Scientist: The target is a bacterial protein-tyrosine-phosphatase, an enzyme that removes phosphate from tyrosine side chains.

Its sequence is: MIRVLFICHGNICRSPMAEFIFKDMVSKQGLSDRFYIASAATSTEEIWNGIGNPVYPPAREELAKHGIDCKGKRAVQLTKADYDKYDYILGMDHWNLKNMLRILKSDPEDKVKLLLDYSDDPRDIADPWYTGGFDVTYSDVVEGCEAFLEYLKDKKKL

The starting design, a 64-residue minibinder, is: SLTDLEQLLQIHRERVREAIRAIRREPGGGEAAVRRFLERARRHRAWKVEQLREKEAAEREARQ

Predicted complex (target, then binder):
Amino acid sequence: MIRVLFICHGNICRSPMAEFIFKDMVSKQGLSDRFYIASAATSTEEIWNGIGNPVYPPAREELAKHGIDCKGKRAVQLTKADYDKYDYILGMDHWNLKNMLRILKSDPEDKVKLLLDYSDDPRDIADPWYTGGFDVTYSDVVEGCEAFLEYLKDKKKL
Amino acid sequence: SLTDLEQLLQIHRERVREAIRAIRREPGGGEAAVRRFLERARRHRAWKVEQLREKEAAEREARQ
């Protein structure tokens, strides 16, 4: 079982998109039983009294254009305890990495990386809340998830 | 702690700078880009208020 945690600032746009895109990707390849896939936030701003907000409607709508359902997902906070629950903890941008390390304190097993670091073009995935570009975010996340899955196959972890 | 507060303030400043960069990158720039950004921010805020009201209503229902 490979355990993957996607991280972004609020857990309402980029990281839920990554979670459900990757779930869909592994499902279409018959690999769902090989993975445990989740996502979480570095900030509590989308979480009230222990209950997170659902996926932000423009992100949900972008997923729906591609036949991907995210019903039931709510924002949750990354905690230090999550470090031992996952094999890969993947941020969307460098601000995510900085905040992930603040919460996790250290990364002795080298689990914390950018999603697009697995690609041929390492870079940040821009926050669509600022850019308005949910389609661009979708494409960037697909690029990263495809590269990550290929990496796992190449390293024979699958 | 004071270190935790400093880090939070840094994050807020950086989010403001990213918002400004995003506005400058939009087609047309200037006033139109600012209006589009503010409309996105307004829609997000309205949605968060709606989510809060739904959670409060659900919480009241659960207590009864």
């Amino acid at each position: 079982m490979i355990r993957v945690l996607f991280i972004c600032h609020g857990n309402i746009c980029r990281s839920p998109m990554a979670e459900f895109i990757f779930k869909d990707m592994v499902s279409k390849q018959g690999l769902s039983d090989r993975f445990y896939i989740a996502s979480a936030a570095t900030s509590t701003e989308e979480i009230w009294n222990g209950i997170g907000n659902p996926v932000y409607p423009p992100a949900r709508e972008e997923l729906a254009k591609h036949g991907i359902d995210c019903k039931g997902k709510r924002a949750v906070q990354l905690t230090k305890a999550d470090y031992d629950k996952y094999d890969y903890i993947l941020g969307m941008d460098h601000w995510n990495l900085k905040n992930m390390l603040r919460i996790l304190k250290s990364d002795p097993e080298d689990k914390v990386k950018l999603l697009l670091d697995y690609s041929d073009d390492p870079r940040d995935i821009a926050d669509p809340w600022y850019t308005g570009g949910f389609d661009v975010t979708y494409s960037d996340v697909v690029e990263g998830c495809e590269a990550f899955l290929e990496y796992l196959k190449d390293k024979k972890k699958l | 702690s004071l270190t935790d507060l400093e880090q939070l303030l840094q994050i807020h400043r950086e989010r403001v700078r990213e918002a400004i960069r995003a506005i400058r990158r939009e087609p047309g720039g200037g006033e139109a880009a600012v209006r589009r950004f503010l409309e996105r921010a307004r829609r997000h805020r309205a949605w968060k208020v709606e989510q809060l009201r739904e959670k409060e209503a659900a919480e009241r229902e659960a207590r009864q």

What is the site like?

Colleague: All the structures and binding effects here are computed, not measured. On the target, Trp129 and Tyr130 form an aromatic patch, while Ile12, Asn53, Pro54, Tyr56 and Pro57 offer another packing surface. A loop carries the acidic Glu45 and Glu46, along with Trp48. The binder starts out touching the site mainly through its second helix.

Scientist: Does W47V, in that helix, tend to improve or spoil binding?

Colleague: It is predicted to spoil it. The binder's Trp47 lies against the target's Ile12, Asn53, Pro54, Tyr56 and Pro57, and valine is probably too small to span them. The mutant cannot be placed reliably, so tryptophan stays.

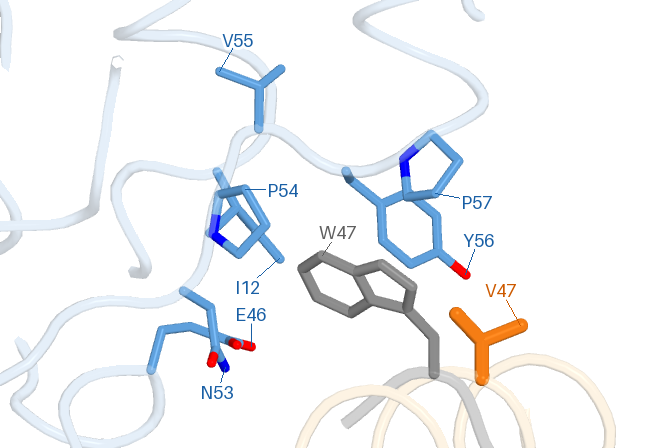
W47V near the target's Ile12, Pro54 and Tyr56, with the old side chain gray, the new one orange and target residues blue. Each close-up shows one of several predicted models, with close polar atoms joined by dashes; the discussion ignores those that don't recur across predictions.

Scientist: Does A41M, also in helix 2, make this a better binder?

Colleague: Yes, by prediction, and it becomes the current lead. The alanine touches the target's Trp129, whereas methionine meets Tyr130. The binder shifts, and its Arg40 and His44 gain hydrogen bonds, though some other contacts go. The benefit could come from flexible methionine fitting against a ring, or from the shift itself.

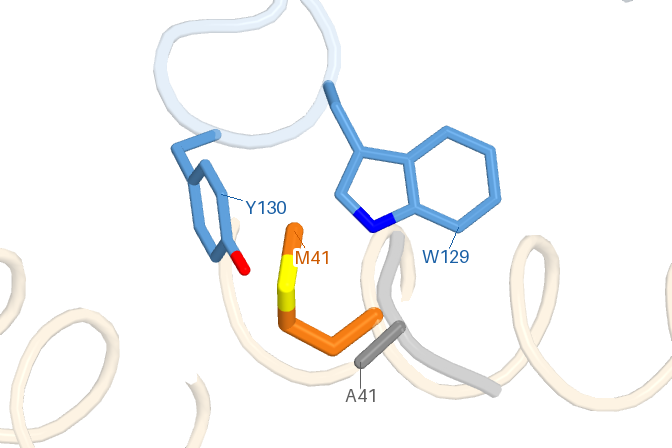
A41M beside the target's Trp129 and Tyr130.

Scientist: Would the R40H mutant outcompete the current lead?

Colleague: No, it is expected to lose by a wide margin. From helix 2, Arg40 hydrogen-bonds to the target backbone at Tyr130 and Thr131 and rests against Gly132. Histidine is shorter and mostly uncharged, so it probably cannot reproduce those bonds, though there is no dependable model of its placement.

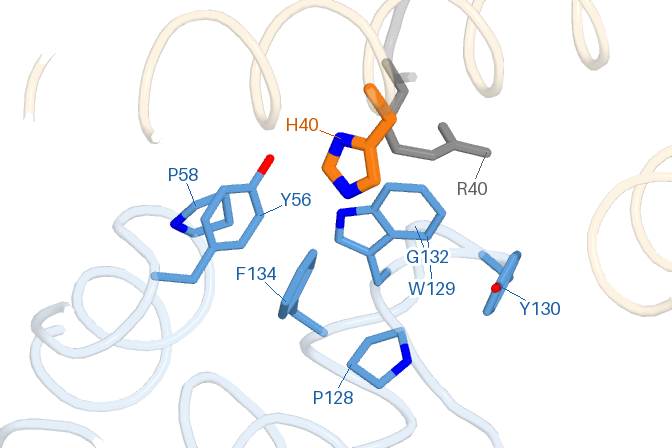
R40H with the target's Trp129, Tyr130 and Gly132.

Scientist: If the E56D mutant were made, would it lose grip?

Colleague: No, its predicted grip stays about the same. Neither acid holds a lasting contact from this helix 2 position, which may be why shortening it matters little. The current lead keeps Glu56.

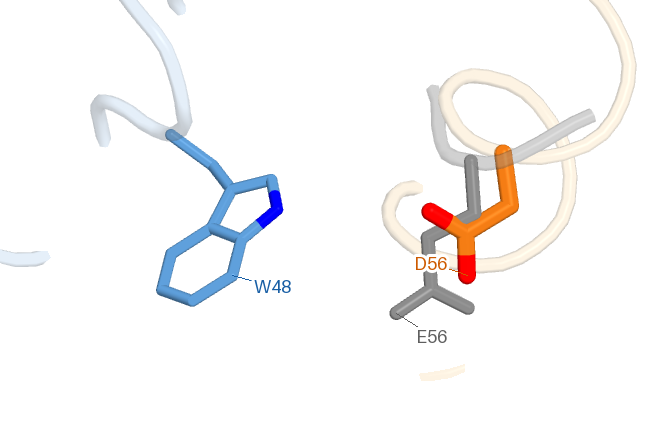
E56D near the target's Trp48.

Scientist: Does L52M tend to help or harm binding?

Colleague: It seems to do neither in the predictions. Both side chains reach from helix 2 to the target's Trp48, suggesting that either hydrophobic group can cover the ring. The binder shifts and trades some contacts elsewhere, but the replacement is not kept.

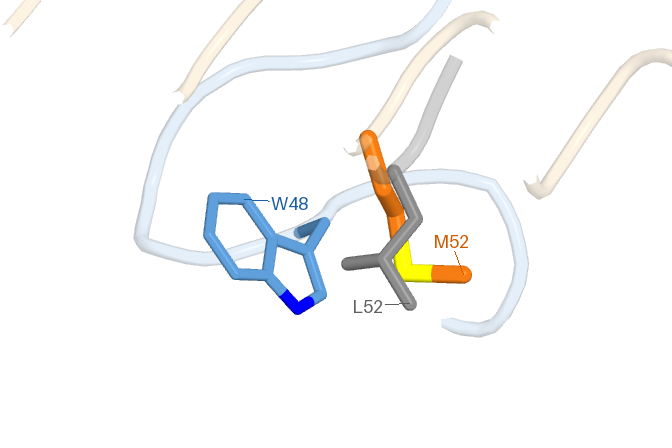
L52M beside the target's Trp48.

Scientist: Do M41A, K48L and R53E together make a better binder?

Colleague: Yes, a far better one as modelled, and this is now the current lead. All three lie in helix 2. Position 41 returns to alanine and lets go of the target's Tyr130. The binder's Lys48 forms salt bridges with the target's Glu45 and Glu46 and touches Trp129, whereas leucine only grazes Glu46 and Asn53. Binder position 53 has no lasting contact either way.

The binder also shifts, bringing helix 1 onto the acidic loop: its Gln7 meets the target's Trp48, and its Ile11 and Arg15 meet the target's Glu45, the arginine through a salt bridge. That may outweigh the lost lysine contacts, but no single replacement can take the credit.

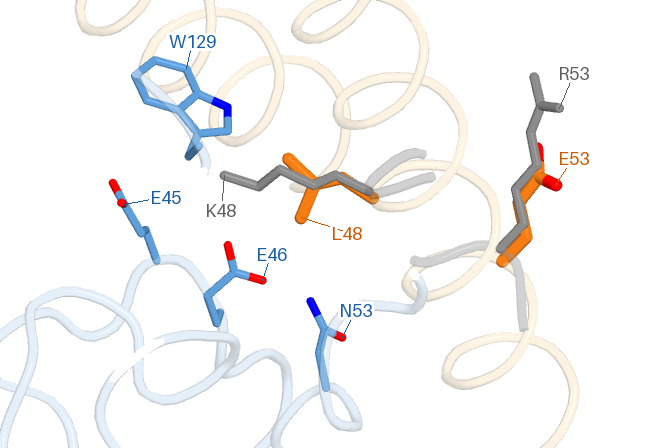
K48L and R53E with the target's Glu45, Glu46, Asn53 and Trp129.

Scientist: Would E59H outcompete the current lead?

Colleague: No, it is predicted to lose, so Glu59 stays. Late in helix 2, the glutamate brushes the target's Asn49, while histidine finds no steady partner. The binder's Gln7 also comes off the target's Trp48. Glutamate may suit the asparagine's amide better, but so faint a contact explains little.

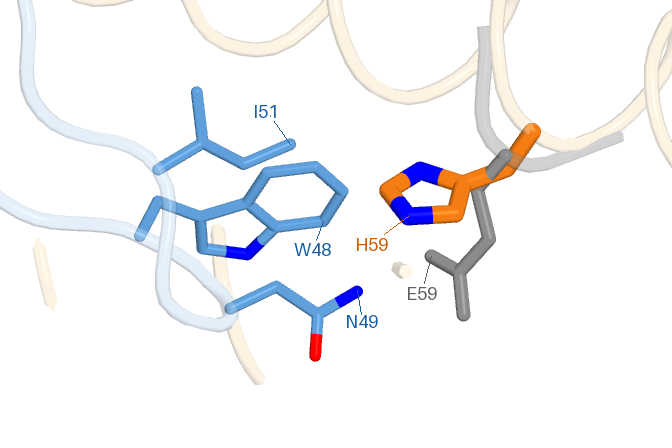
E59H near the target's Trp48, Asn49 and Ile51.

Scientist: Would the binder lose grip with L48A?

Colleague: No, its computed grip tightens, making this the current lead. Leucine only skims the target's Glu46 and Asn53, and alanine makes no lasting contact. Perhaps a bulky hydrophobic group is a burden beside those polar residues, although no new contact accounts for the gain.

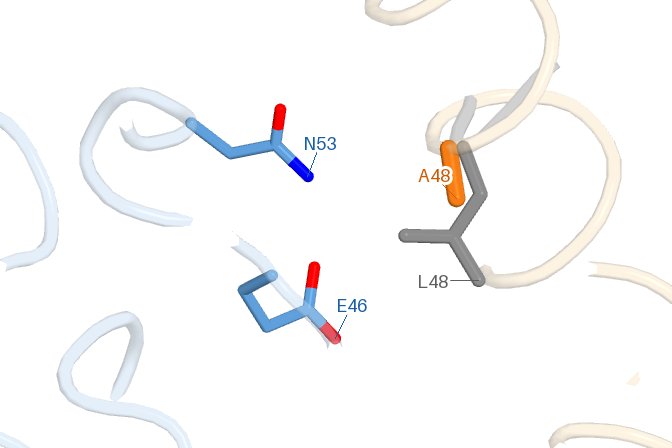
L48A with the target's Glu46 and Asn53.

Scientist: Does A62R improve or spoil binding?

Colleague: Neither, according to the predictions. At the far end of helix 2, neither side chain engages the target, so the added charge presumably has nothing to act on. Alanine stays.

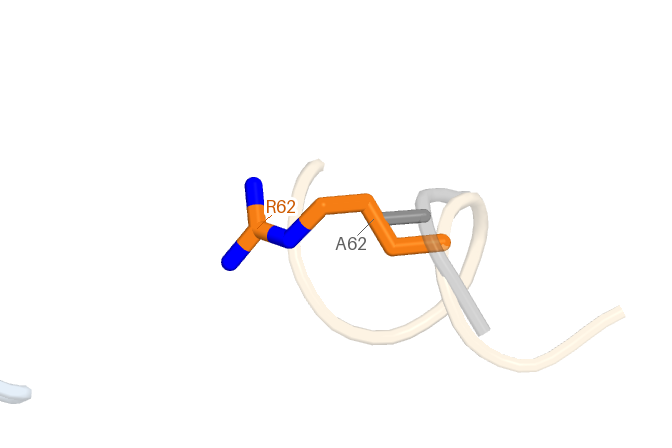
A62R, with no target residue close enough to draw.

Scientist: Does Q51R make it a better binder?

Colleague: No, it is modelled as much the same and is not kept. Both residues lean from helix 2 on the target's Asn53 and Pro54, which suggests that the side chain's stem matters more than its tip.

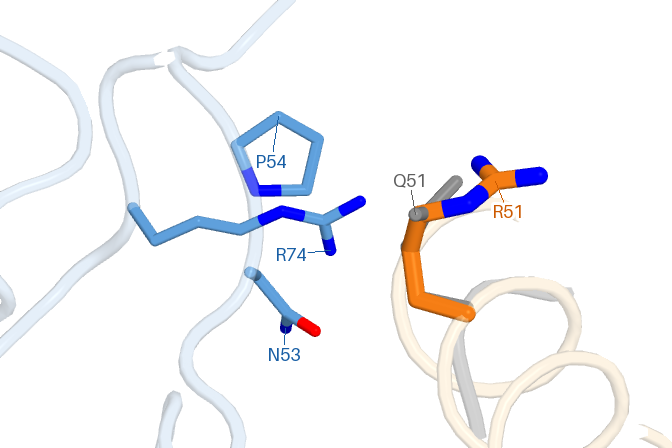
Q51R with the target's Asn53, Pro54 and Arg74.

Scientist: Would H44F outcompete the current lead?

Colleague: Plausibly not; they are predicted to be evenly matched. In helix 2, His44 hydrogen-bonds to the target's Glu46 and Trp129 and nestles against Tyr56 and Trp129. Phenylalanine gives up those two bonds, keeps the packing and a backbone bond to Tyr56, and adds the target's Ile12. Extra hydrophobic contact may repay the loss. Histidine stays.

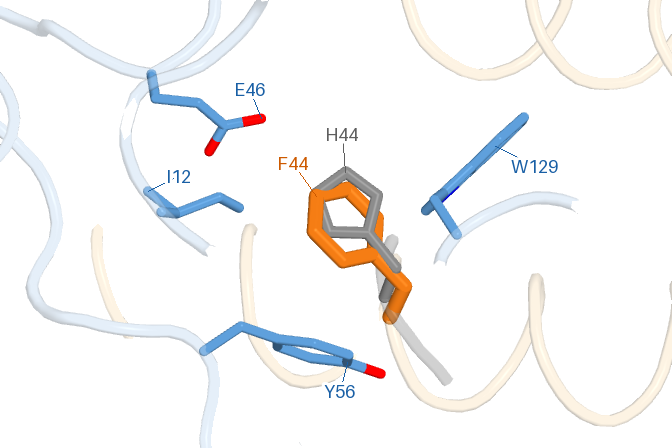
H44F among the target's Ile12, Glu46, Tyr56 and Trp129.

Scientist: If E56D were made in the current lead, would its grip change?

Colleague: No, again the expected grip is about the same. Aspartate hydrogen-bonds to the target's Asn49, which glutamate hardly reaches, but such a bond may do little more than replace one with water. It is not carried forward.

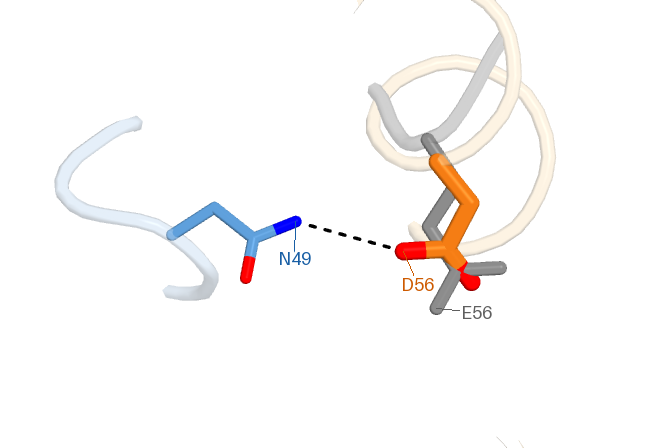
E56D beside the target's Asn49.

Scientist: Do D4N, R43A and L52V together tend to improve or spoil binding?

Colleague: They are predicted to spoil it badly and are dropped. Binder positions 4, in helix 1, and 52, in helix 2, still touch the target's Trp48, and position 43 still grazes its Tyr56. The contacts therefore don't explain the result. Two lost charges or valine's poorer fit to a helix could contribute, but the effects cannot be separated.

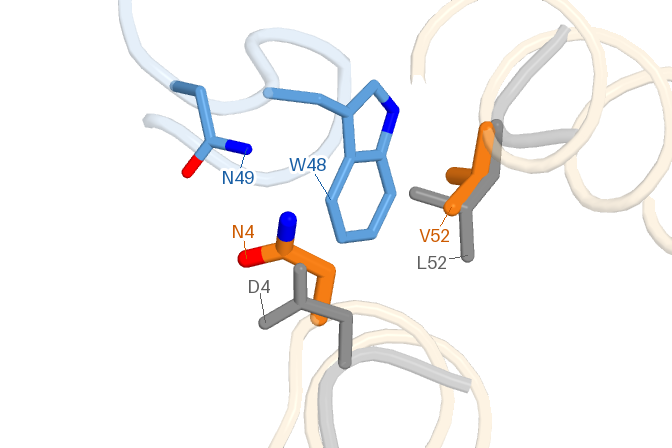
D4N and L52V with the target's Trp48 and Asn49.

Scientist: Does R43M alone make a better binder?

Colleague: No, its computed binding is about the same, and arginine stays. Both side chains only brush the target's Tyr56. The charge here seems dispensable, though that doesn't establish whether alanine is tolerated.

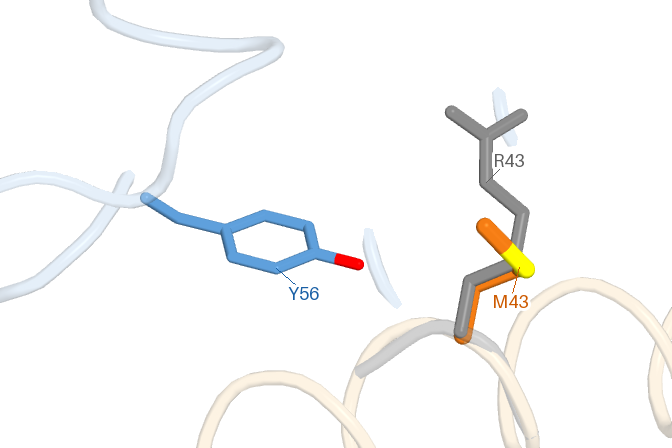
R43M near the target's Tyr56.

Scientist: Would I23L, in helix 1, outcompete the current lead?

Colleague: Plausibly not; the predictions put them level. Both isomers lie against the target's Tyr130 and hydrogen-bond to it through their own backbone, although the mutant's Ala22 loses touch with that ring. Similar size and hydrophobicity probably suffice. Isoleucine is retained.

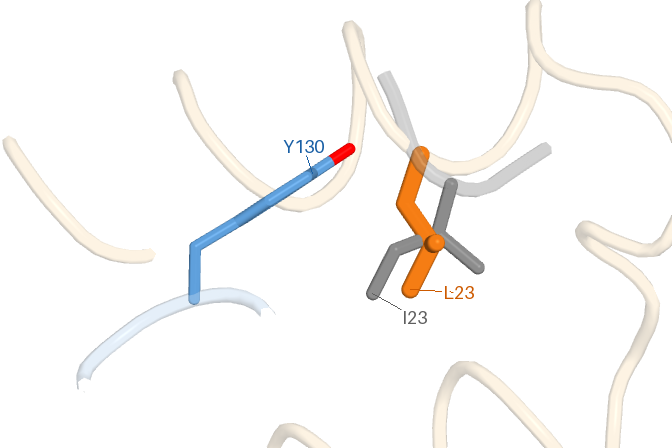
I23L beside the target's Tyr130.

Scientist: If the F37I mutant were made, would it lose grip?

Colleague: Yes, its modelled grip loosens greatly, so Phe37 stays. This helix 2 ring sits against the target's Trp129 and Tyr130, which isoleucine scarcely reaches. The binder's Ala19, Ala22 and Ile23 also lose contacts with that pair, despite gains by its Arg40 and Trp47. The ring may help seat both helices on the aromatic patch.

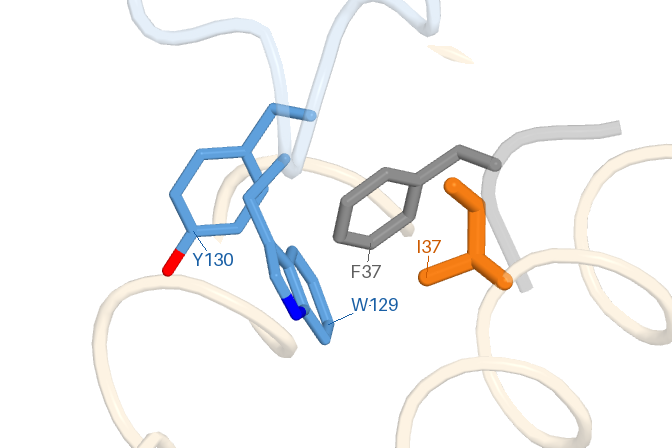
F37I with the target's Trp129 and Tyr130.

Scientist: Do Q7V, L8V and I23M together improve or spoil binding?

Colleague: They are expected to spoil it severely and are not kept. In helix 1, Gln7 and Leu8 rest on the target's Trp48, but neither valine does, and the binder's Asp4 loses it too. Methionine at 23 only skims the target's Tyr130, without the backbone bond. The helix seems to loosen at both ends, though the blame cannot be assigned to one replacement.

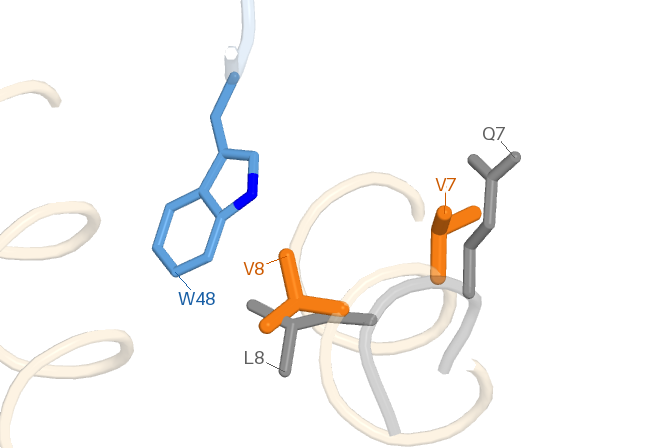
Q7V and L8V near the target's Trp48.

Scientist: Which design comes out best overall?

Colleague: The one reached with L48A, which is predicted to bind far better than the start. Since position 41 is back to alanine, it differs from the start only by K48A and R53E.

Its sequence is: SLTDLEQLLQIHRERVREAIRAIRREPGGGEAAVRRFLERARRHRAWAVEQLEEKEAAEREARQ

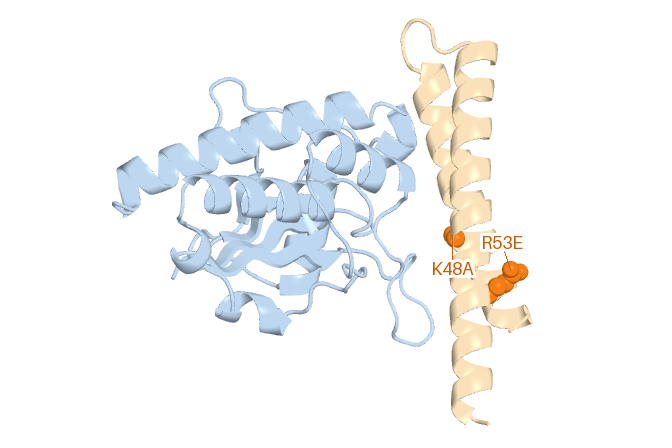
The whole final complex, with the target pale blue, the binder pale orange and the side chains that differ from the start as orange spheres.

Scientist: So what does this target want from a binder?

Colleague: The predictions favor a broad aromatic side chain at binder position 47 for the surface around the target's Pro54 and Tyr56, phenylalanine at 37 for its Trp129 and Tyr130, and arginine at 40 to reach the backbone there. They also favor having helix 1 engaged, with the binder's Gln7 and Leu8 on the target's Trp48 and its Arg15 paired with the target's Glu45 and Asp127, though no mutant isolates those residues.

Binder position 48 does better with alanine than leucine, and the lysine's salt bridges appear unnecessary. Position 44 accepts histidine or phenylalanine, 23 isoleucine or leucine, and 52 leucine or methionine. The single replacements at 43, 51, 56 and 62 make little predicted difference. The predictions argue against histidine at 40 or 59, against either combined set that puts valine near the target's Trp48, and against trading the rings at 37 and 47 for smaller, branched side chains.